Biochemist: The target is the phage DNA-binding protein G5P: MIKVEIKPSQAQFTTRSGVSRQGKPYSLNEQLCYVDLGNEYPVLVKITLDEGQPAYAPGLYTVHLSSFKVGQFGSLMIDRLRLVPAK

The starting nanobody, numbered sequentially, is: EVQLVESGGGVVQPGGSLRLSCAASGFTYDLPQMHWVRQAPGKGPEWVSSIQILLGGTLYADSVKGRFTISRDNSKNTLYLQMNSLRPEDTALYYCARTISLTPPDPDILPDFDYSSQGTLVTVSS

A model of the two together, with the target as the first chain:
Amino acid sequence: MIKVEIKPSQAQFTTRSGVSRQGKPYSLNEQLCYVDLGNEYPVLVKITLDEGQPAYAPGLYTVHLSSFKVGQFGSLMIDRLRLVPAK
Amino acid sequence: EVQLVESGGGVVQPGGSLRLSCAASGFTYDLPQMHWVRQAPGKGPEWVSSIQILLGGTLYADSVKGRFTISRDNSKNTLYLQMNSLRPEDTALYYCARTISLTPPDPDILPDFDYSSQGTLVTVSS
């Protein structure tokens, strides 16, 4: 089970915006978190929020199944991390 | 100090092959997403390929699918791009880059790279 922590200092997102290669404006809301992969120390990761989604509150989370997709040759890939509160 | 140093560029005829390398130093390979990006003369940067370190998933721009293969060697902290069946339109400065994002890149929106290499020129011409 992948564990994610949002620290109090990470309780907000930043917005990155611009114009895509095809000339379409874009706006991405991004939030920092720490991901525990079972190693000695968790790793700093940036996640992209869905349109209109508020930043995750501080706390402990796990990864929802909707975070994954099946890629080429049937391998599992991360599509977009979507977090749910841990108990 | 974090550094990405690429190599392997050069001049090749259409239909030829090249293998680019990108050696990383100054960080652990725990979680980053690694990317290859190219910039053709007079054009803006174009995302080429990515590898998700966590699950090993690979992604390619439509223009290079079936011809290019991204891979890595964790023991050497090195990223590779095998480029086969090269075409004149593949002529570009190629560089590697890292993000701390786990979200796959949109082909039309460059990722927010925290580190990138200076680039190696690939020229495909007869």
């Amino acid at each position: 089970m992948i564990k994610v922590e949002i620290k109090p200092s990470q309780a907000q997102f930043t917005t990155r915006s611009g114009v895509s290669r095809q000339g379409k404006p874009y706006s991405l809301n991004e939030q920092l978190c720490y991901v525990d992969l079972g190693n000695e120390y968790p790793v700093l990761v940036k996640i992209t929020l869905d349109e209109g989604q508020p930043a995750y509150a501080p706390g402990l989370y796990t990864v929802h199944l909707s975070s994954f997709k099946v890629g080429q040759f049937g391998s599992l890939m991360i599509d977009r991390l979507r977090l749910v509160p841990a108990k | 100090e974090v550094q990405l140093v690429e190599s392997g560029g050069g001049v090749v005829q259409p239909g030829g092959s090249l293998r680019l390398s990108c050696a990383a130093s100054g960080f652990t390979y725990d979680l980053p997403q690694m990317h290859w990006v190219r910039q053709a003369p007079g054009k803006g940067p174009e995302w080429v390929s990515s590898i998700q370190i966590l699950l090993g998933g690979t992604l390619y721009a439509d223009s290079v699918k079936g011809r290019f293969t991204i891979s890595r060697d964790n023991s050497k902290n090195t990223l590779y791009l095998q480029m086969n069946s090269l075409r004149p339109e593949d002529t570009a400065l190629y560089y590697c880059a890292r993000t701390i994002s786990l979200t796959p890149p949109d082909p039309d929106i460059l990722p927010d790279f925290d580190y990138s290499s200076q680039g190696t020129l690939v020229t495909v011409s007869s």

Structural biologist: Every structure and binding outcome here is computed, not measured.

Biochemist: The first mutant pairs L55F with P107E. Binder Leu55, in CDR2, rests against target Phe68, Leu76 and Met77, while Pro107, in CDR3, grazes target Arg21. Is binding diminished?

Structural biologist: No, it is predicted to be undiminished, but no better, so the start stays. Phe55 adds target Ile78, to no evident benefit.

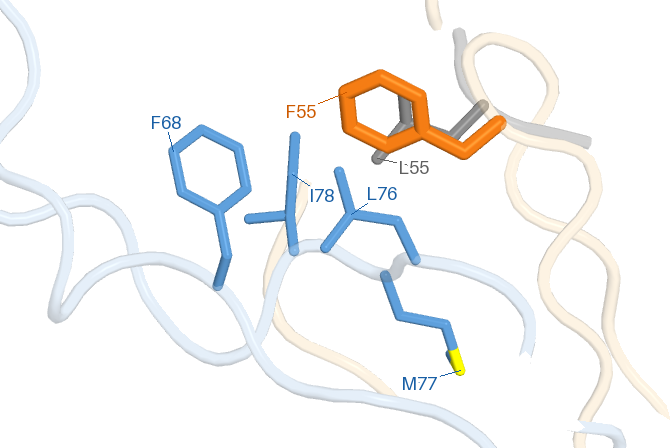
L55F, old side chain gray and new orange, with target Phe68, Leu76, Met77 and Ile78 in blue. The close-ups each come from a single predicted structure, whose polar contacts are dashed; the discussion ignores those that don't recur across predictions.

Biochemist: Is P107E alone, beside target Arg21, stronger or weaker than the start?

Structural biologist: Neither; it is modelled as about on par. Glutamate could pair with that arginine, but it only brushes it.

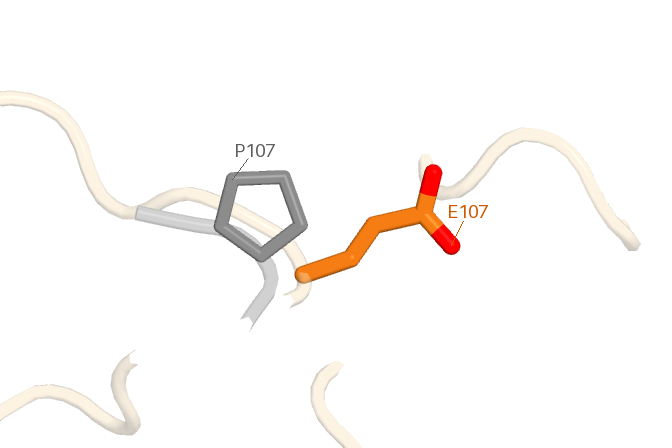
P107E, with no target residue close enough to draw.

Biochemist: Is binding better after L55I, on the target's Phe68 patch, or not?

Structural biologist: Not better; the prediction is unchanged. Isoleucine keeps leucine's partners and adds target Ile78. The patch seems to accept several hydrophobic shapes.

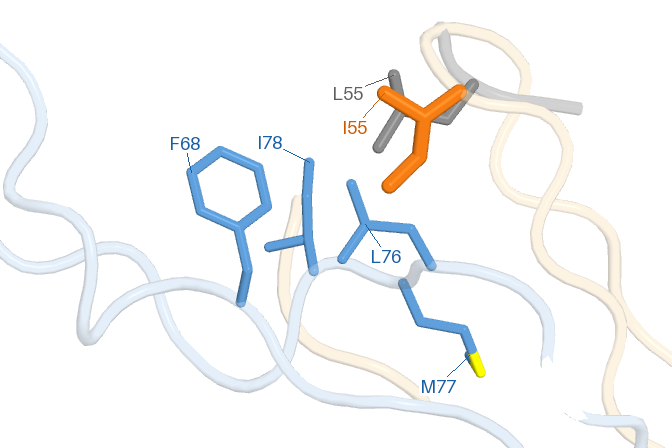
L55I with target Phe68, Leu76, Met77 and Ile78.

Biochemist: CDR3's Ile109 leans on target Tyr26. Is I109L likely to make the binder stickier?

Structural biologist: No, it is expected to be less sticky. Leucine still meets Tyr26, but binder Leu110 loses its backbone hydrogen bond to target Arg16. The altered branching may shift the loop.

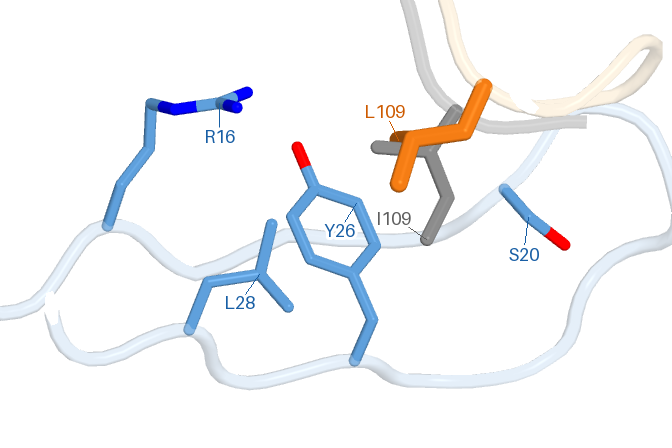
I109L with target Arg16, Ser20, Tyr26 and Leu28.

Biochemist: Binder Leu55 and Leu59 both touch target Met77. Does L55F with L59T retain, exceed or fall short of the starting binding?

Structural biologist: It exceeds it in the prediction, so both edits carry forward. Phe55 lies against target Phe68 and Leu76, and Thr59 against Met77. Phe55 brings no gain in the first mutant, which hints at the smaller, more polar threonine, but that edit isn't isolated.

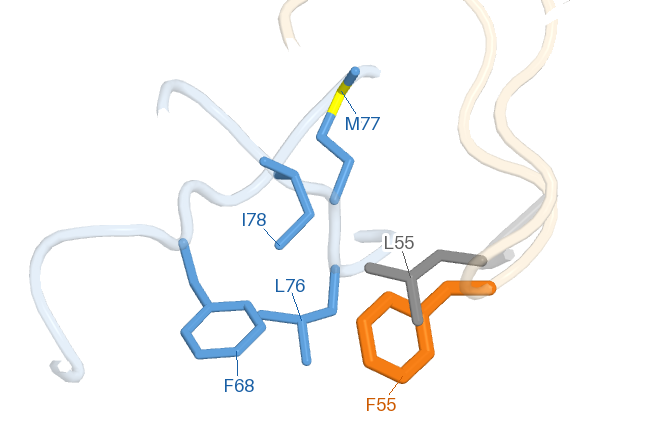
L55F with target Phe68, Leu76, Met77 and Ile78.

Biochemist: Binder Pro107 still skims target Arg21. Which direction does binding move with P107E now?

Structural biologist: Nowhere; predicted binding stays flat. Again no salt bridge forms, and proline stays.

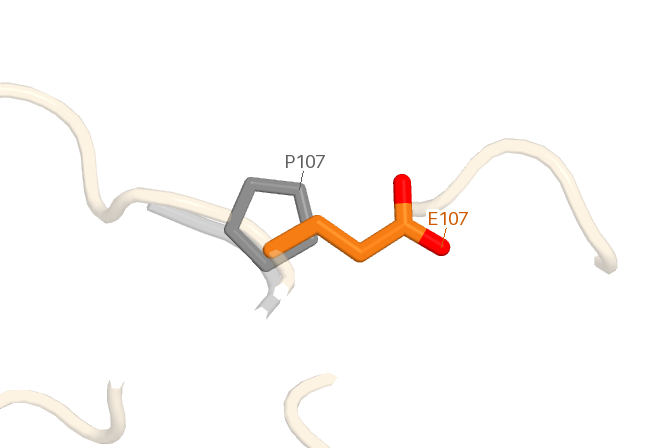
P107E, with no target residue near enough to show.

Biochemist: CDR2's Ile53 touches target Leu37. Is binding diminished in the I53G mutant?

Structural biologist: No, it is predicted to be enhanced, making this the best design so far. Glycine has no lasting contact, but Leu31 in CDR1 now settles against target Val35, Leu37 and Val43. Removing the side chain may make room for it.

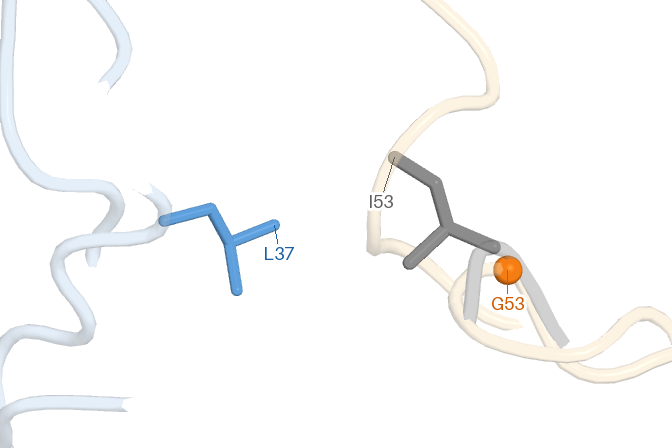
I53G with target Leu37.

Biochemist: CDR3's Pro104 sits against target Ile78 and Asp79. Is the P104A mutant stronger or weaker?

Structural biologist: Slightly stronger, as modelled, and the edit is kept. Ala104 forms a backbone-to-backbone hydrogen bond with Asp79. Proline lacks an amide hydrogen to donate, which plausibly explains the small gain.

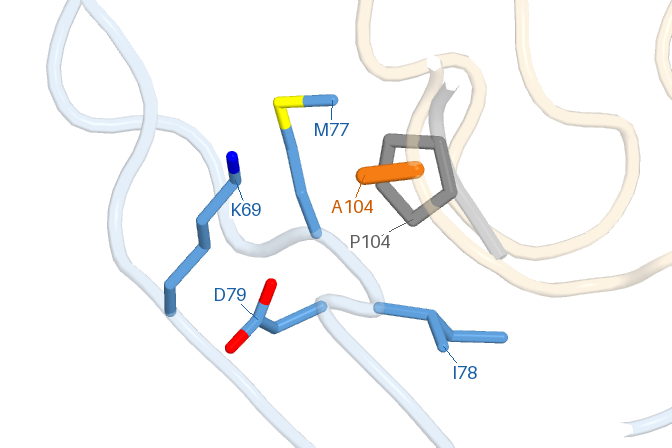
P104A with target Lys69, Met77, Ile78 and Asp79.

Biochemist: Binder Phe55 now covers target Phe68, Leu76 and Ile78. Is binding better after F55L, or not?

Structural biologist: Not better; computed binding is unchanged, so Phe55 stays. Leucine trades target Ile78 for Met77, and the ring appears dispensable.

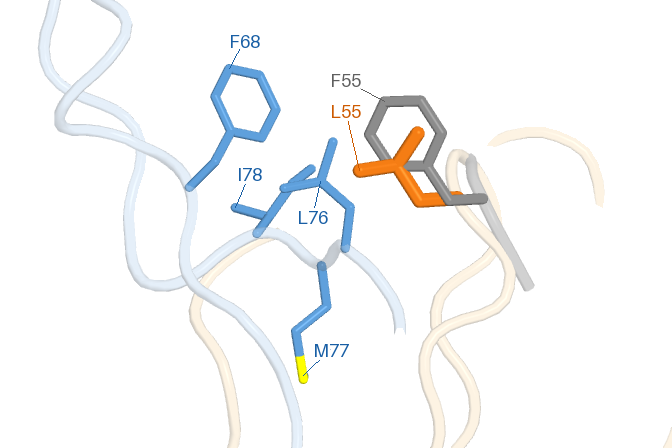
F55L with target Phe68, Leu76, Met77 and Ile78.

Biochemist: Take F55Y, on that same patch, with T58Y, where binder Thr58 hardly reaches target Met77. Is that likely to be stickier?

Structural biologist: No, the prediction is less sticky. Tyr55 keeps phenylalanine's partners and Tyr58 meets target Phe73, so contacts don't explain the drop. Burying a hydroxyl might cost something, but either edit could be responsible.

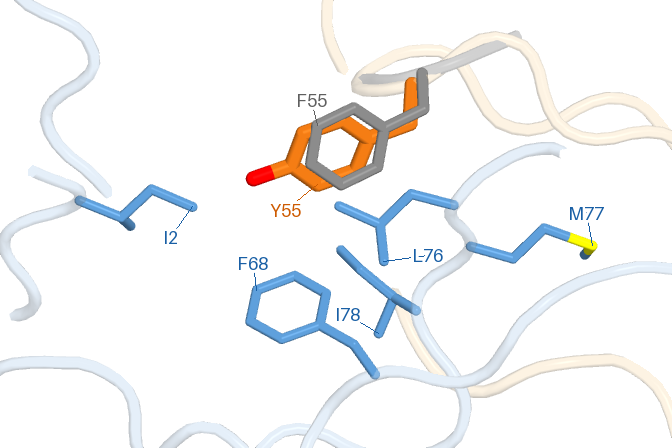
F55Y with target Ile2, Phe68, Leu76, Met77 and Ile78.

Biochemist: Now combine F55L there with A104P, where alanine bonds to target Asp79. Does that retain, exceed or fall short of the binding of the best design so far?

Structural biologist: It is predicted to fall short. Pro104 touches target Met77, Ile78 and Asp79, but the backbone bond is gone. Since F55L alone is neutral, proline is the likelier cause.

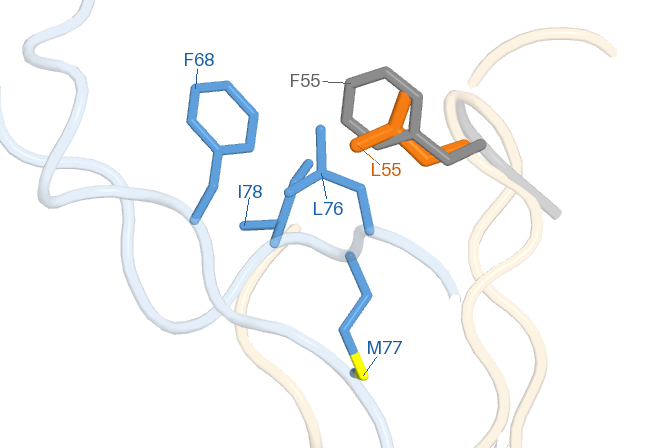
F55L with target Phe68, Leu76, Met77 and Ile78.

Biochemist: In CDR3, Ser101 lightly touches target Lys46 and Thr48, and Ile109 meets target Tyr26. Which direction does binding move with S101W and I109Y?

Structural biologist: Sharply downward in the model. Trp101 reaches target Leu28 and Lys46 and hydrogen-bonds to Thr48, while Tyr109 adds Leu28. However, binder Asp108 loses its backbone bond with target Arg21. Two large rings may together displace the loop.

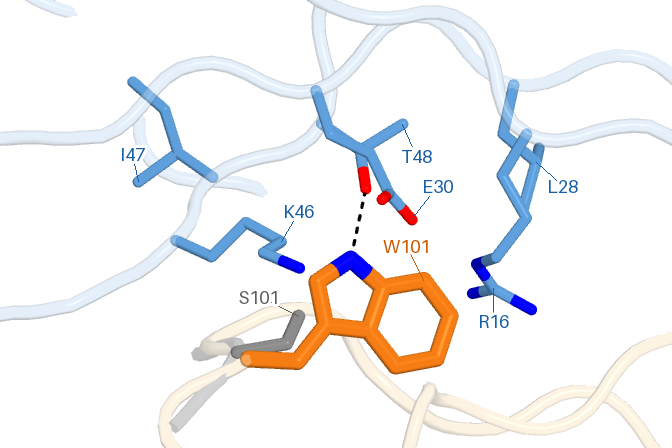
S101W with target Arg16, Leu28, Glu30, Lys46, Ile47 and Thr48.

Biochemist: Binder Leu31 contacts target Val35, Leu37 and Val43, and CDR3's Ile100 lies on target Leu44 and Val45. Is binding diminished with L31V plus I100M?

Structural biologist: Yes, predicted binding is diminished. The shorter Val31 misses Val35, and Met100 loses both hydrophobic partners, keeping only a backbone bond with target Lys46. Either loss could matter.

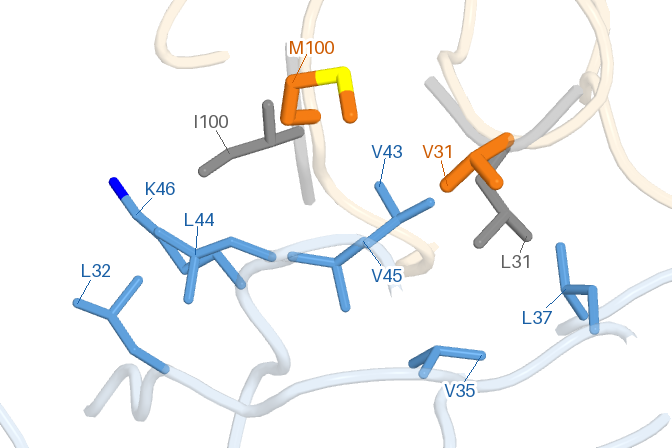
L31V and I100M with target Leu32, Val35, Leu37, Val43, Leu44, Val45 and Lys46.

Biochemist: CDR2's Gln52 touches target Met77 and Ile78 and hydrogen-bonds to the Ile78 backbone. Is the Q52W mutant stronger or weaker?

Structural biologist: Far weaker, by prediction. Tryptophan touches both residues but loses the hydrogen bond, which nonpolar contact apparently cannot replace.

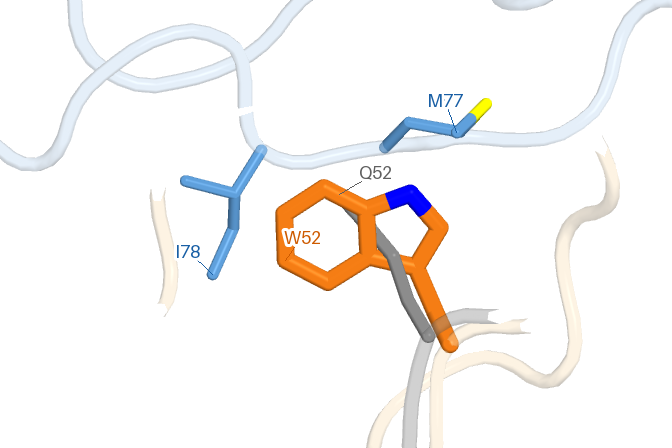
Q52W with target Met77 and Ile78.

Biochemist: Is binding better after Q52Y replaces that same hydrogen-bonding glutamine, or not?

Structural biologist: It is modelled as far worse. Tyrosine keeps only target Met77, and binder Leu102 loses its backbone bond with target Lys46. Both rings forfeit glutamine's bond, suggesting this spot suits a slender amide.

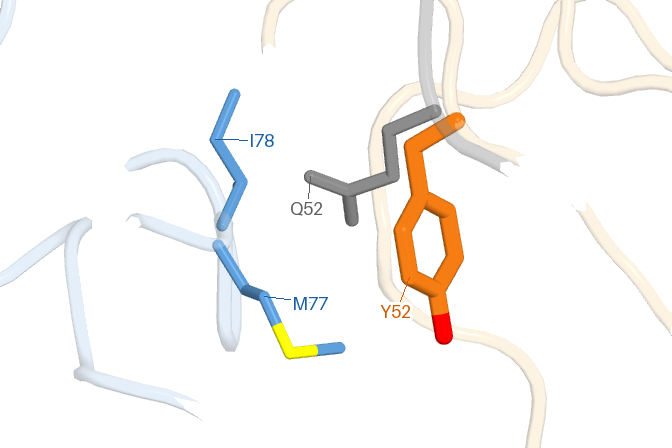
Q52Y with target Met77 and Ile78.

Biochemist: Binder Thr59 rests on target Met77. Is T59I likely to make it stickier?

Structural biologist: No, binding is expected to be unchanged, so threonine stays. Isoleucine, also beta-branched, keeps that contact, so the hydroxyl seems unnecessary.

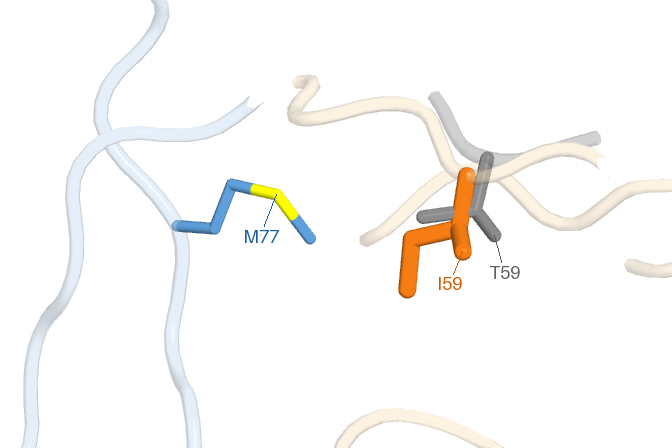
T59I with target Met77.

Biochemist: Does I100M alone, over target Leu44 and Val45, retain, exceed or fall short of the binding of the best design so far?

Structural biologist: It falls short in the prediction. The backbone bond with target Lys46 survives, but both side-chain contacts vanish again. Flexible methionine probably fits this strand less snugly than branched isoleucine.

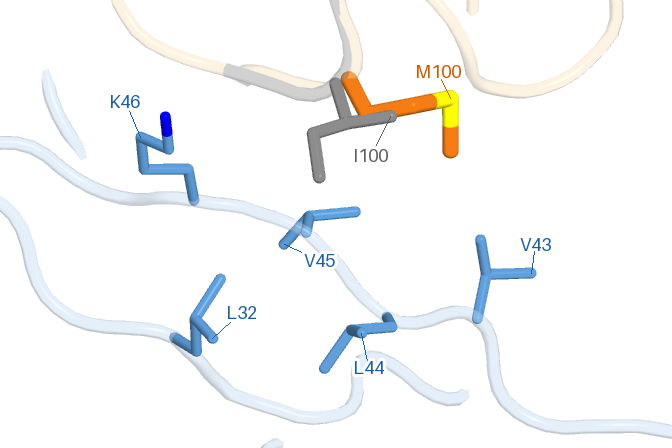
I100M with target Leu32, Val43, Leu44, Val45 and Lys46.

Biochemist: Which direction does binding move with T59W, where threonine meets target Met77?

Structural biologist: Downward, as computed. Tryptophan keeps Met77, but binder Leu31 leaves target Val35, Leu37 and Val43. The added bulk may tilt the nanobody.

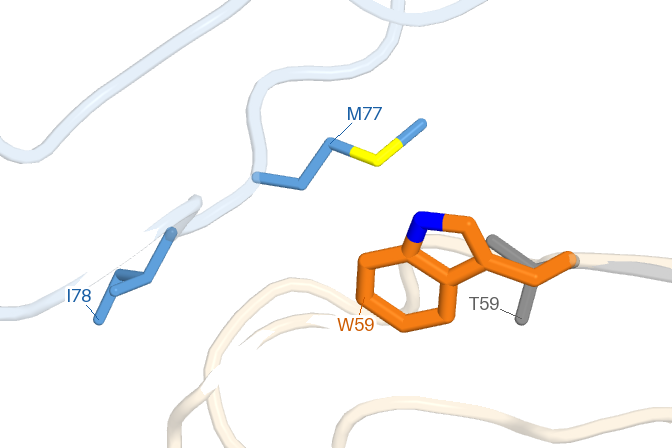
T59W with target Met77 and Ile78.

Biochemist: And L31F, where leucine contacts those three target residues: is binding diminished?

Structural biologist: Yes, in the model. Phenylalanine keeps all three and adds target Val45, but binder Ile100 loses Val45, and binder Leu102 loses target Leu81 and its backbone bond with Lys46. The ring may crowd CDR3.

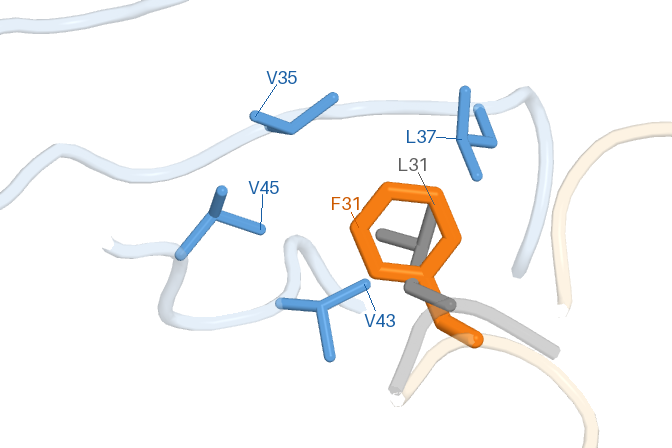
L31F with target Val35, Leu37, Val43 and Val45.

Biochemist: Which design is best overall?

Structural biologist: The one carrying I53G, L55F, L59T and P104A. Its interface is confidently modelled, and it is predicted to bind far better than the start: EVQLVESGGGVVQPGGSLRLSCAASGFTYDLPQMHWVRQAPGKGPEWVSSIQGLFGGTTYADSVKGRFTISRDNSKNTLYLQMNSLRPEDTALYYCARTISLTAPDPDILPDFDYSSQGTLVTVSS

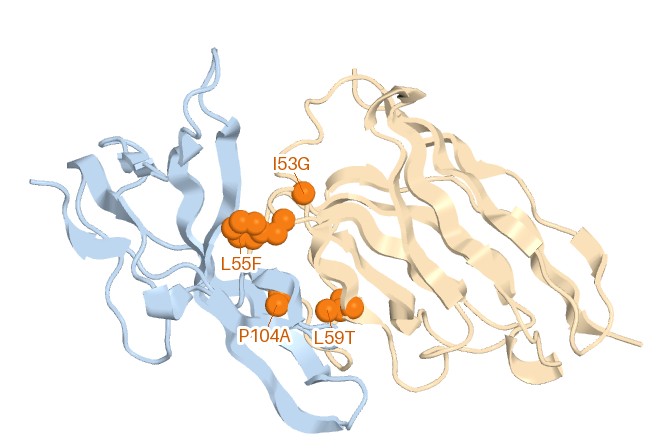
The final complex, target pale blue and binder pale orange, with side chains that differ from the start as orange spheres.

Biochemist: What does this target want from a binder?

Structural biologist: The predictions favor medium-sized aliphatic side chains on its hydrophobic surface: binder Leu31 on target Val35, Leu37 and Val43, binder Ile100 on target Leu44 and Val45, and binder Leu102 on target Val45, Ile78 and Leu81.

They also favor hydrogen bonds to the target's backbone: at Ile78 from binder Gln52, at Lys46 from binder Ile100 and Leu102, and at Asp79 from binder Ala104. Further along CDR3, Ile109 covers target Tyr26, while Asp108 and Asp112, both unedited, form salt bridges with target Arg21 and Lys46.

In the binder, glycine is preferred to isoleucine at 53. Position 55 accepts leucine, isoleucine or phenylalanine, 59 accepts threonine or isoleucine, and glutamate at 107 adds nothing. The predictions disfavor large rings at 31, 52 and 59, methionine at 100, proline at 104 and leucine at 109, as well as the aromatic pairs tried at 55 and 58 and at 101 and 109. Here they reward side chains that leave room for their neighbors and preserve backbone bonds.